# Editing a nanobody against a two-component system response regulator

Target, the response regulator: MNAKHSLVSVIDDDESVRESLPDLLRAFGHGVETFASAEDFLLSKSIDTSDCLILDIGMPGMTGPELQRELKHRGKRTPIVFITALKDDAVRLQLIAHGAVDCLFKPFSAAALQHALDAALRSP

Binder, the starting nanobody (VHH): QLQLVESGGGLVQAGGSLRLSCTASGSADDMGWFRQGPGKEREFVAVILKISGRTYYVDSVKGRFTISRDNAKNTLYLQMNSLKSEDTAVYYCAARADDPSGDSYWGKGTRVTVSS

Computed backbone of the complex, before any changes:
Amino acid sequence: MNAKHSLVSVIDDDESVRESLPDLLRAFGHGVETFASAEDFLLSKSIDTSDCLILDIGMPGMTGPELQRELKHRGKRTPIVFITALKDDAVRLQLIAHGAVDCLFKPFSAAALQHALDAALRSP
Amino acid sequence: QLQLVESGGGLVQAGGSLRLSCTASGSADDMGWFRQGPGKEREFVAVILKISGRTYYVDSVKGRFTISRDNAKNTLYLQMNSLKSEDTAVYYCAARADDPSGDSYWGKGTRVTVSS
């Protein structure tokens, strides 16, 4: 039985994502918090407590990549798994080159998400 | 314990302007304005980052609203121009504490009503 409990923060302006992902993430054994914007997340305590982010690329205001850059400037090393409805492999590869753990195209399978989260939470 | 007090809300006709103020009881990190319209989720409106000074706006207010802050007075502003009926909401000031706690604080809100 693990004594440590991982907290995954889901940041997506799409309400359907914020409603559907928590049950899946809890089934994987994670604590979950959701945020409707990068700005909500940035102004919360979860910036300090999250073990992994599931982060939408395209959001009004601060985008997912902009949040990634802001977290880097603050010295946060929290692993990021991007999600996106835009199927653009060049963007995906660029985000990974800039340090994202993975980038999943919506819709994604439970297995793909679990694999990305396992990689994110295995960090050295 | 950071206290945030909003002011400047009121009734205004479409096309008009209002300036909201939020005075913090002490030093704050990042600050922002959020709003909740009737029957809607609270949404972010504008945020200003303390260190970089960068600003972010929800798309529906870009070009019409301007966020700014006066660090010497611990005061956040939102200049709202070209107001529309869909801007009708309670506007909340939010801030992170400027200390290791990183706690978040919210004002009680100020009401803006835009009539046609």
């Amino acid at each position: 039985m693990n004594a440590k409990h991982s907290l995954v923060s889901v940041i997506d302006d799409d309400e359907s994502v914020r409603e559907s992902l928590p049950d899946l993430l809890r089934a994987f054994g994670h604590g979950v918090e959701t945020f409707a914007s990068a700005e909500d997340f940035l102004l919360s305590k979860s910036i300090d407590t999250s073990d992994c982010l599931i982060l939408d690329i395209g959001m009004p205001g601060m985008t997912g990549p902009e949040l990634q850059r802001e977290l880097k400037h603050r010295g946060k090393r929290t692993p990021i798994v991007f999600i996106t409805a835009l199927k653009d492999d060049a963007v995906r590869l660029q985000l990974i080159a800039h340090g994202a753990v993975d980038c999943l195209f919506k819709p994604f399978s439970a297995a793909a998400l679990q694999h990305a989260l396992d990689a994110a939470l295995r960090s050295p | 314990q950071l206290q945030l007090v909003e002011s400047g809300g009121g009734l205004v006709q479409a096309g008009g302007s209002l300036r909201l103020s939020c005075t913090a009881s002490g030093s704050a990190d990042d600050m922002g304005w959020f709003r909740q319209g009737p029957g809607k989720e609270r949404e972010f409106v504008a945020v200003i980052l303390k260190i970089s000074g960068r600003t972010y706006y929800v798309d529906s207010v870009k070009g019409r609203f301007t966020i700014s802050r006066d660090n010497a007075k611990n005061t956040l502003y939102l200049q709202m121009n070209s107001l529309k009926s869909e801007d009708t909401a309670v506007y909340y000031c939010a801030a992170r504490a400027d200390d290791p706690s990183g706690d978040s604080y919210w004002g009680k809100g100020t009401r803006v009503t835009v009539s046609s």

The site was a largely helical, acid-rich face of the target, where Leu42 and Leu43 lay among Glu39, Asp40, Lys45, Asp48, Glu70 and Arg74. Binder Phe34 rested on target Asp40 and Leu43, while binder Phe44, Val47 and Tyr56 gathered around target Glu39. The nanobody's binding loops, CDR1, CDR2 and CDR3, reached the charged residues nearby.

Every structure and effect reported here came from a computer model of the interface, and none was measured. Numbering ran sequentially along each chain, without an antibody scheme. Each variant was made from, and compared with, the best nanobody so far, called the baseline.

## The loops and the charged rim

The first variant changed aspartate 30 to asparagine, leucine 49 to isoleucine, serine 101 to glutamate and serine 104 to asparagine. Asp30 had formed a salt bridge with target Arg74, Leu49 had leaned on target Glu70, Ser101 had grazed target Lys45, and Ser104 had hydrogen-bonded to the backbone of target Leu43. The variant ranked far lower. The model could not place it with confidence, and no single edit could be blamed.

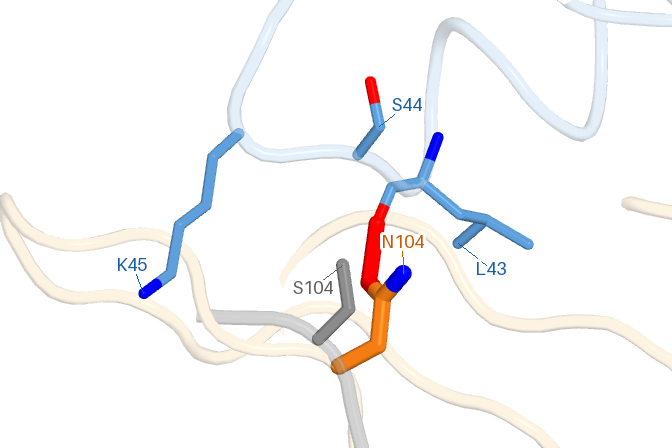
Serine 104 to asparagine, with the old side chain in gray, the new one in orange and target Leu43, Ser44 and Lys45 in blue. Here and below, any dashes link polar atoms that lie close in one sampled model; the description keeps to bonds found in a majority of the models.

In CDR3, aspartate 103 to glutamate was paired with serine 104 to tyrosine. Asp103 had made a salt bridge with target Lys45, beside the Ser104 hydrogen bond. This was a much poorer predicted binder, with no reliable pose. Glutamate kept the charge, so its extra length, the bulk of tyrosine or both may have spoiled the fit.

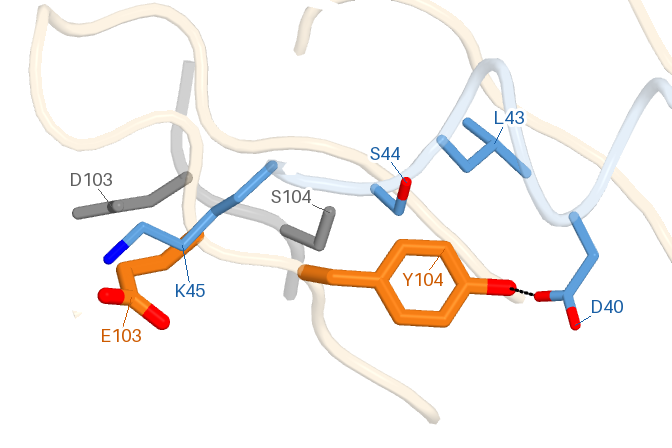
Serine 104 to tyrosine and aspartate 103 to glutamate, with target Asp40, Leu43 and Lys45.

Arginine 54 to aspartate reversed a charge in CDR2, at a residue with no lasting hold on the target. The variant ranked higher and became the baseline. Asp54 had no consistent partner either, so direct contacts did not explain the gain. An effect on loop shape or longer-range electrostatics was possible.

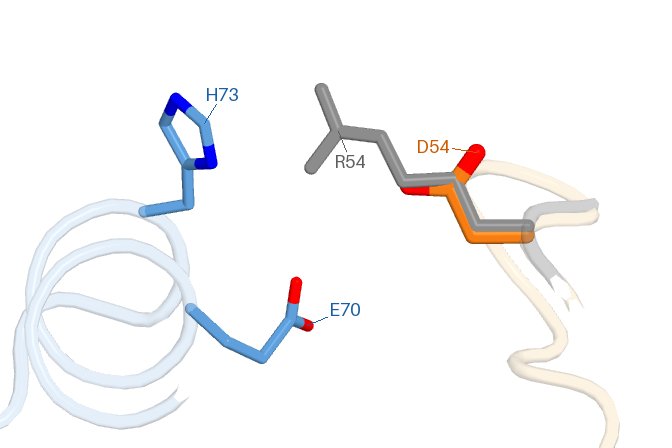
Arginine 54 to aspartate, with target Glu70 and His73.

The next variant combined aspartate 30 to valine, leucine 49 to tyrosine, arginine 96 to histidine and aspartate 103 to glutamate. Arg96, in CDR3, had lain against target Leu43, hydrogen-bonded to the backbone of target Ser44 and paired with target Asp48. Asp30, Leu49 and Asp103 had met target Arg74, Glu70 and Lys45, respectively. Predicted binding was far worse, and the pose was uncertain. Removing the charges at 30 and 96 was one plausible cause.

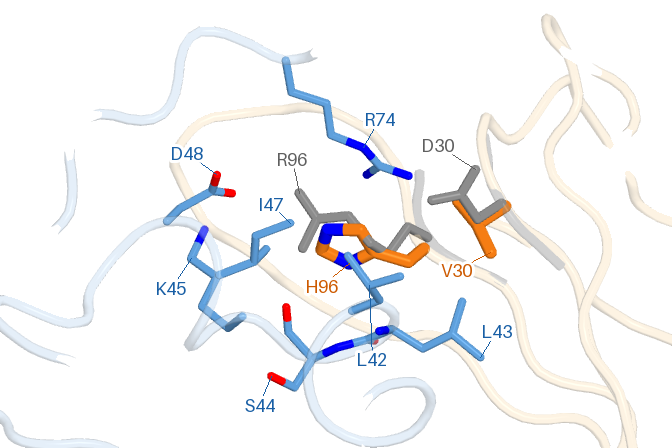
Arginine 96 to histidine and aspartate 30 to valine, laid onto the baseline pose beside target Leu43, Asp48 and Arg74.

Aspartate 54 to asparagine replaced the recently added acid, still without a regular partner, with a neutral amide. The variant ranked lower and had no dependable placement, so Asp54 stayed. Because the two side chains are nearly the same size, the result suggested that the negative charge mattered.

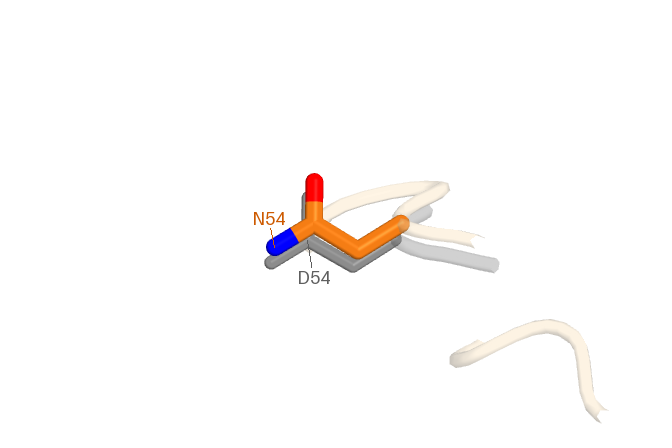
Aspartate 54 to asparagine, with no target residue near enough to draw.

## The loops facing target Asp48 and Arg74

Leucine 49 to valine and arginine 96 to lysine shortened the residues that met target Glu70 and Asp48, respectively. By the model, this variant was far less likely to bind. No convincing complex emerged. Both edits preserved chemical class, which suggested that reach or shape mattered at one position or both.

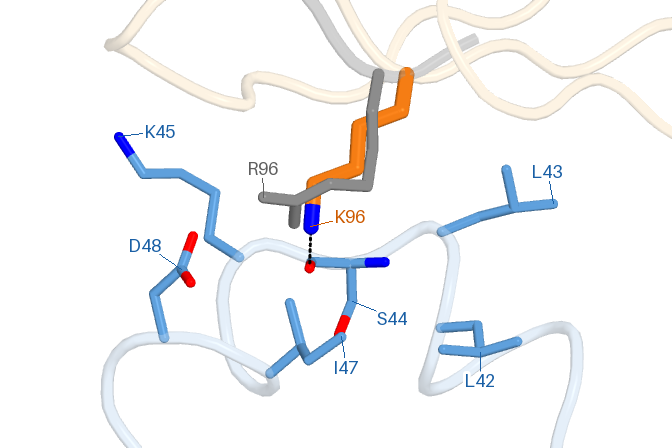
Arginine 96 to lysine, with target Leu43, Ser44 and Asp48.

Arginine 96 to leucine came with aspartate 103 to tyrosine, replacing the CDR3 partners of target Asp48 and Lys45. The variant fell far below the baseline in rank. Its pose was unresolved, but neither new side chain could form a salt bridge, and hydrophobic bulk was probably a poor substitute beside these charges.

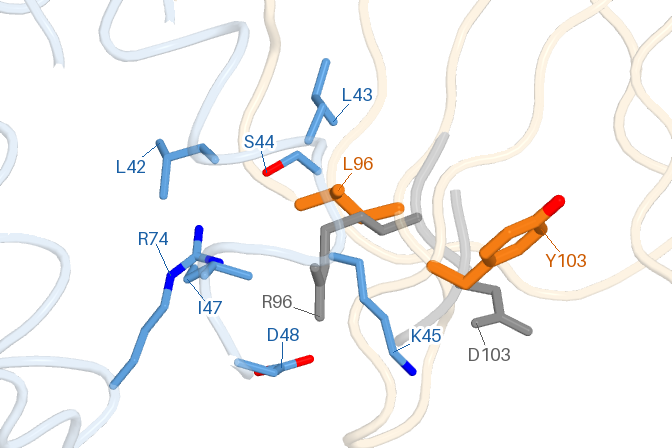
Arginine 96 to leucine and aspartate 103 to tyrosine, laid onto the baseline pose beside target Leu43, Lys45 and Asp48.

Isoleucine 51 to aspartate altered a CDR2 residue that had made no persistent contact. The result was a better predicted binder, and Asp51 joined Asp54 in the baseline. The new residue also lacked a stable partner, leaving the gain unexplained by contacts. An acid may simply have suited this loop better than a hydrophobic group.

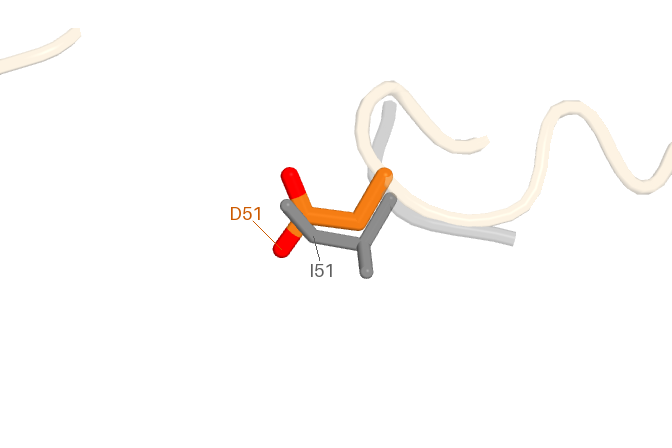
Isoleucine 51 to aspartate, with no target residue close enough to show.

Aspartate 30 to asparagine was then tried alone, at the CDR1 salt bridge to target Arg74. It was predicted to bind far worse, and the model found no trustworthy pose. Asparagine can hydrogen-bond but carries no charge, so this baseline appeared to depend on the ion pair.

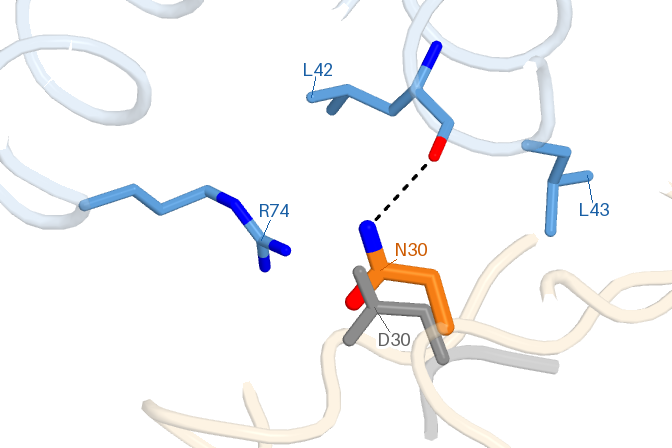
Aspartate 30 to asparagine, with target Leu42, Leu43 and Arg74.

## Around target Leu43

Methionine 31 to threonine and arginine 96 to tyrosine both involved neighbors of target Leu43. Met31 had only brushed it, whereas Arg96 had lain against it while reaching target Ser44 and Asp48. The pair ranked much lower, without a credible pose. Tyrosine could not replace the salt bridge, though a change in the nanobody's own packing at 31 might also have contributed.

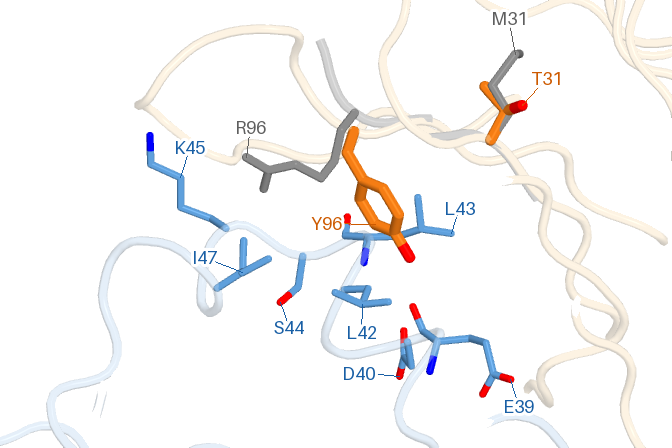
Arginine 96 to tyrosine and methionine 31 to threonine, laid onto the baseline pose beside target Leu42, Leu43 and Ser44.

Another variant carried aspartate 30 to asparagine, valine 47 to histidine, serine 101 to tryptophan and serine 104 to asparagine. Asp30 had paired with target Arg74 and Val47 had rested on target Glu39. In this baseline, Ser101 and Ser104 had made backbone hydrogen bonds with target Lys45 and Leu43, respectively. The model judged binding far less likely and left the placement in doubt. Asn30 alone had already caused a large drop, so little could be inferred about the other edits.

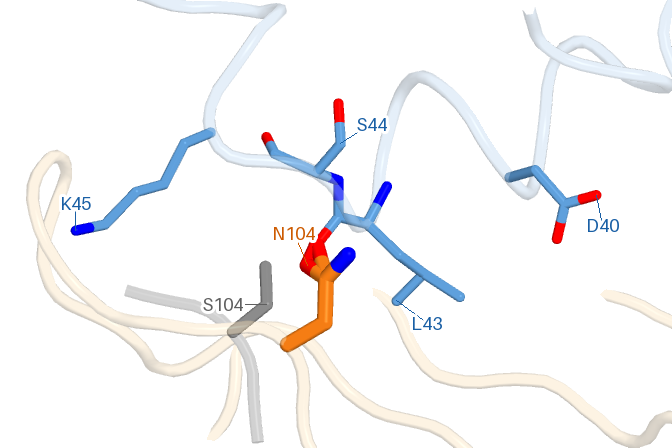
Serine 104 to asparagine, with target Asp40, Leu43, Ser44 and Lys45.

Serine 104 to lysine exchanged the small residue bonded to the backbone of target Leu43 for a long, positive one. The variant ranked far lower. Lys104 nevertheless formed a salt bridge with target Asp40, hydrogen-bonded to that residue's backbone and lay against target Leu43. These contacts did not explain the drop, although the lost serine bond may have mattered in this arrangement.

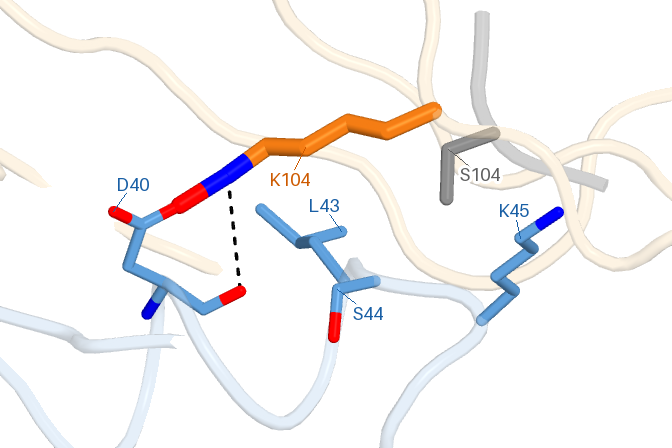
Serine 104 to lysine, with target Asp40, Leu43, Ser44 and Lys45.

Glycine 32 to arginine, leucine 49 to valine, alanine 94 to glycine and alanine 95 to leucine were made together. Gly32, Ala94 and Ala95 had each skimmed target Leu43, and Leu49 had touched target Glu70. This was a far poorer predicted binder, and it could not be positioned reliably. Larger residues at 32 and 95 might have crowded the interface, but their effects were not isolated.

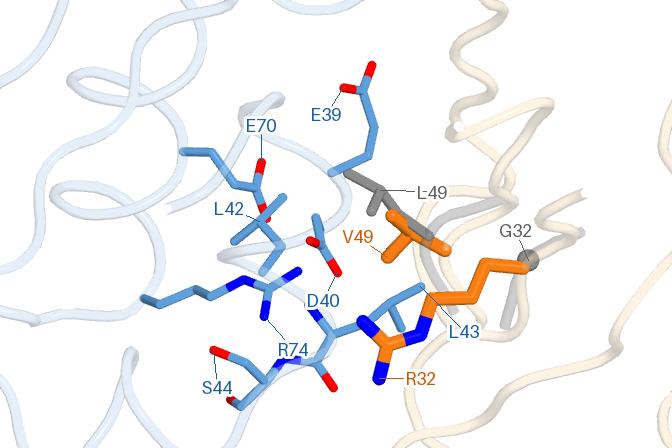
Glycine 32 to arginine and leucine 49 to valine, laid onto the baseline pose beside target Glu39, Leu43 and Glu70.

Glycine 32 to methionine added a side chain where there had been only a glancing contact with target Leu43. Predicted binding was worse. Met32 packed against target Glu39 and Leu43, while binder Leu49 reached target Met62, binder Ala94 settled on target Leu43, and binder Arg96 bonded to the backbone of target Leu42. However, binder Glu41 lost its salt bridge to target Arg18, and binder Phe44 and Asp59 left target Ser37 and Pro60. The added bulk seemed to shift the nanobody, trading away framework contacts.

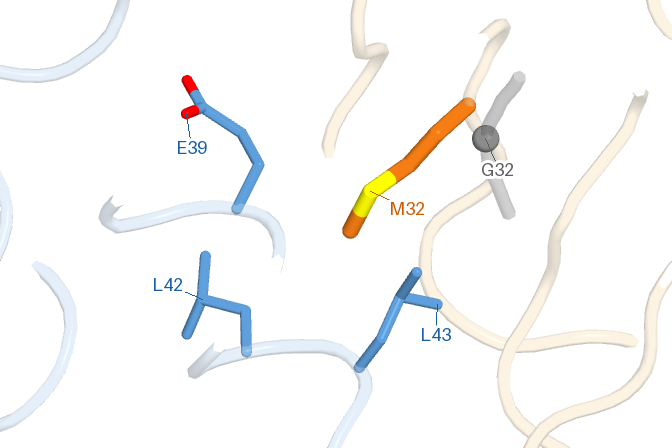
Glycine 32 to methionine, with target Glu39, Leu42 and Leu43.

## Across the target's helices

Arginine 96 to lysine was made alone, at the residue that had engaged target Leu43, Ser44 and Asp48. The variant ranked far below the baseline. Lys96 kept the hydrogen bond to the backbone of target Ser44 but lost the packing and the salt bridge. In this pose, lysine apparently could not span the same partners as arginine, with its longer reach and broad guanidinium group.

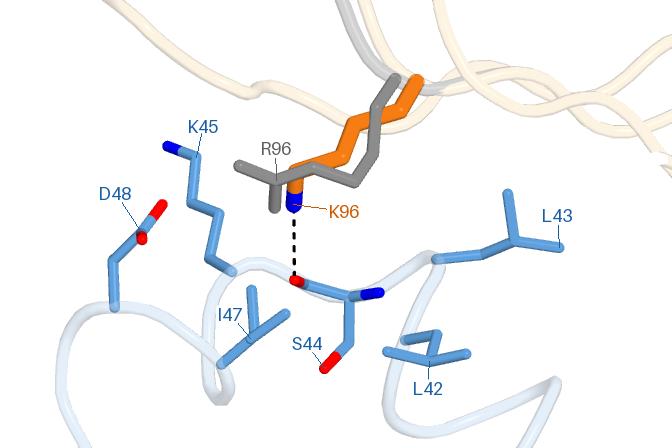
Arginine 96 to lysine, with target Leu43, Ser44, Ile47 and Asp48.

Aspartate 30 to asparagine, lysine 50 to arginine, arginine 96 to lysine and serine 104 to lysine were then combined. Lys50, in CDR2, had lacked a regular partner. Asp30 had held target Arg74, Arg96 had engaged target Leu43, Ser44 and Asp48, and Ser104 had bonded to target Leu43. The variant was predicted to bind better, and all four edits entered the baseline.

Asn30 now hydrogen-bonded to the backbone of target Leu42, while binder Asp29 took over the salt bridge to target Arg74. Lys96 lay along target Leu43, Ser44 and Ile47 and paired with target Asp48. Lys104 bridged to target Asp40 and touched target Leu43, and binder Leu49 gained contact with target Leu42.

There were apparent costs: binder Arg50 and Lys96 sat near the like charge of target Arg74, as did binder Asp29 near target Asp48. Binder Phe34 left target Asp40, and binder Glu41 lost both its bridge to target Arg18 and its unfavorable approach to target Glu15. Three of these edits had each ranked far lower alone, so the combination probably allowed a different seating of the nanobody. Arg50 was never tried alone and could not be given the credit.

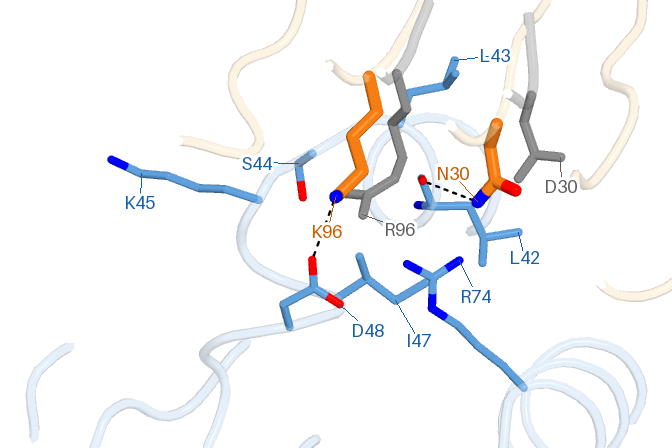
Arginine 96 to lysine and aspartate 30 to asparagine, with target Leu42, Leu43, Asp48 and Arg74.

Alanine 28 to valine, in CDR1, accompanied threonine 55 to alanine, in CDR2. Neither old residue had consistently touched the target. The variant ranked higher, and both edits were kept. The new residues made no lasting contact either, but binder Asp51 gained a backbone hydrogen bond with target His73. Either edit might have acted indirectly by adjusting a loop.

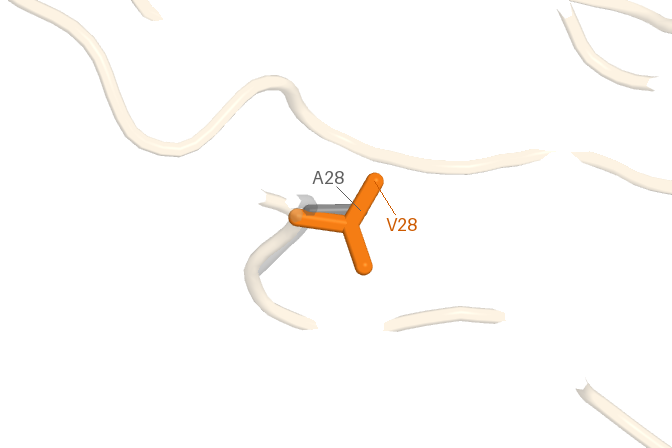
Alanine 28 to valine, with no target residue near enough to draw.

Valine 47 to glutamate was combined with aspartate 54 to glutamate, lysine 96 to aspartate and lysine 104 to arginine. Val47 had rested on target Glu39, and Asp54 had by now paired with target Arg69 while lying against the like-charged target Glu70. Lys96 and Lys104 had bridged to target Asp48 and Asp40. The variant was far less likely to bind, by the model, and had no secure pose. Acids at 47 and 96 were plausibly repelled by target Glu39 and Asp48, although the two conservative edits could not be cleared.

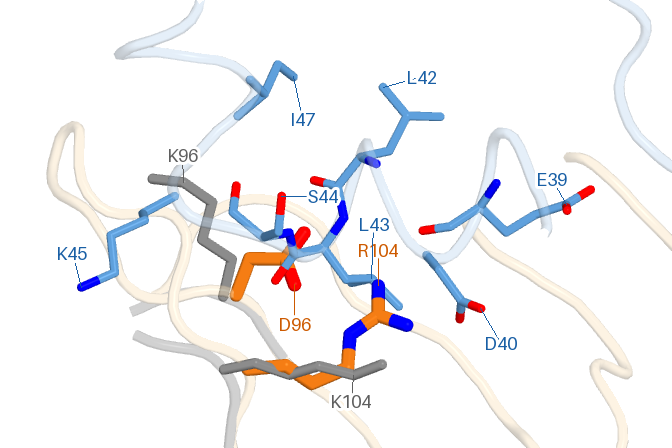
Lysine 96 to aspartate and lysine 104 to arginine, laid onto the baseline pose beside target Asp40, Leu43 and Ile47.

## The whole interface

The best design overall was the baseline that had gained Val28 and Ala55: QLQLVESGGGLVQAGGSLRLSCTASGSVDNMGWFRQGPGKEREFVAVILRDSGDAYYVDSVKGRFTISRDNAKNTLYLQMNSLKSEDTAVYYCAAKADDPSGDKYWGKGTRVTVSS

It also carried Asn30, Arg50, Asp51, Asp54, Lys96 and Lys104. It ranked far above the starting nanobody, and its interface was predicted with confidence.

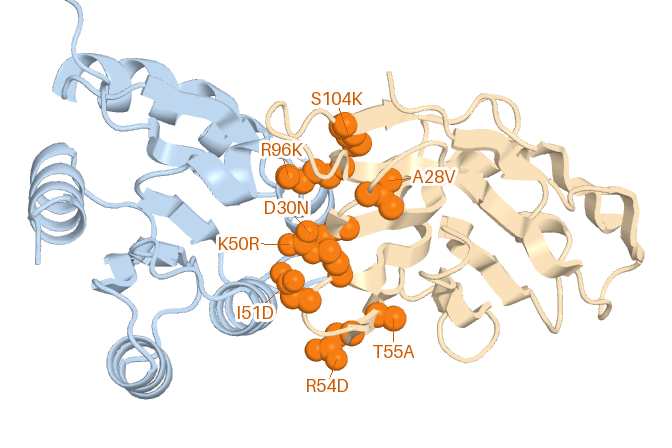
The final complex, with the target in pale blue, the binder in pale orange and side chains that differ from the start as orange spheres.

The predictions favored a binder that covered target Leu42 and Leu43 and paired with the surrounding charges. Binder Phe34, Leu49 and the long stems of Lys96 and Lys104 supplied the cover. Nonpolar Phe44 and Val47 lay against target Glu39, and aromatic Tyr56 spread over target Met62, Glu66 and Glu70. The favored charge pattern placed a long, positive side chain at 96 for target Asp48, aspartate at 103 for target Lys45, and a CDR1 acid, at 30 or 29, for target Arg74. Lys104, opposite target Asp40, was favored only in the combination with Asn30, Arg50 and Lys96.

In CDR2, the predictions preferred aspartate at 51 and 54. Both raised the rank before showing any stable contact, and they eventually paired with target Arg74 and Arg69, while binder Ser52 hydrogen-bonded to target Glu70.

The predictions argued against bulk at 32, against removing a salt bridge without a replacement, and against making the Asn30, Lys96 or Lys104 edit singly. Every variant with a neutral or acidic residue at 96 also ranked far lower, though each carried other edits. Even conservative edits depended on their neighbors, and new contacts alone did not ensure a better predicted binder.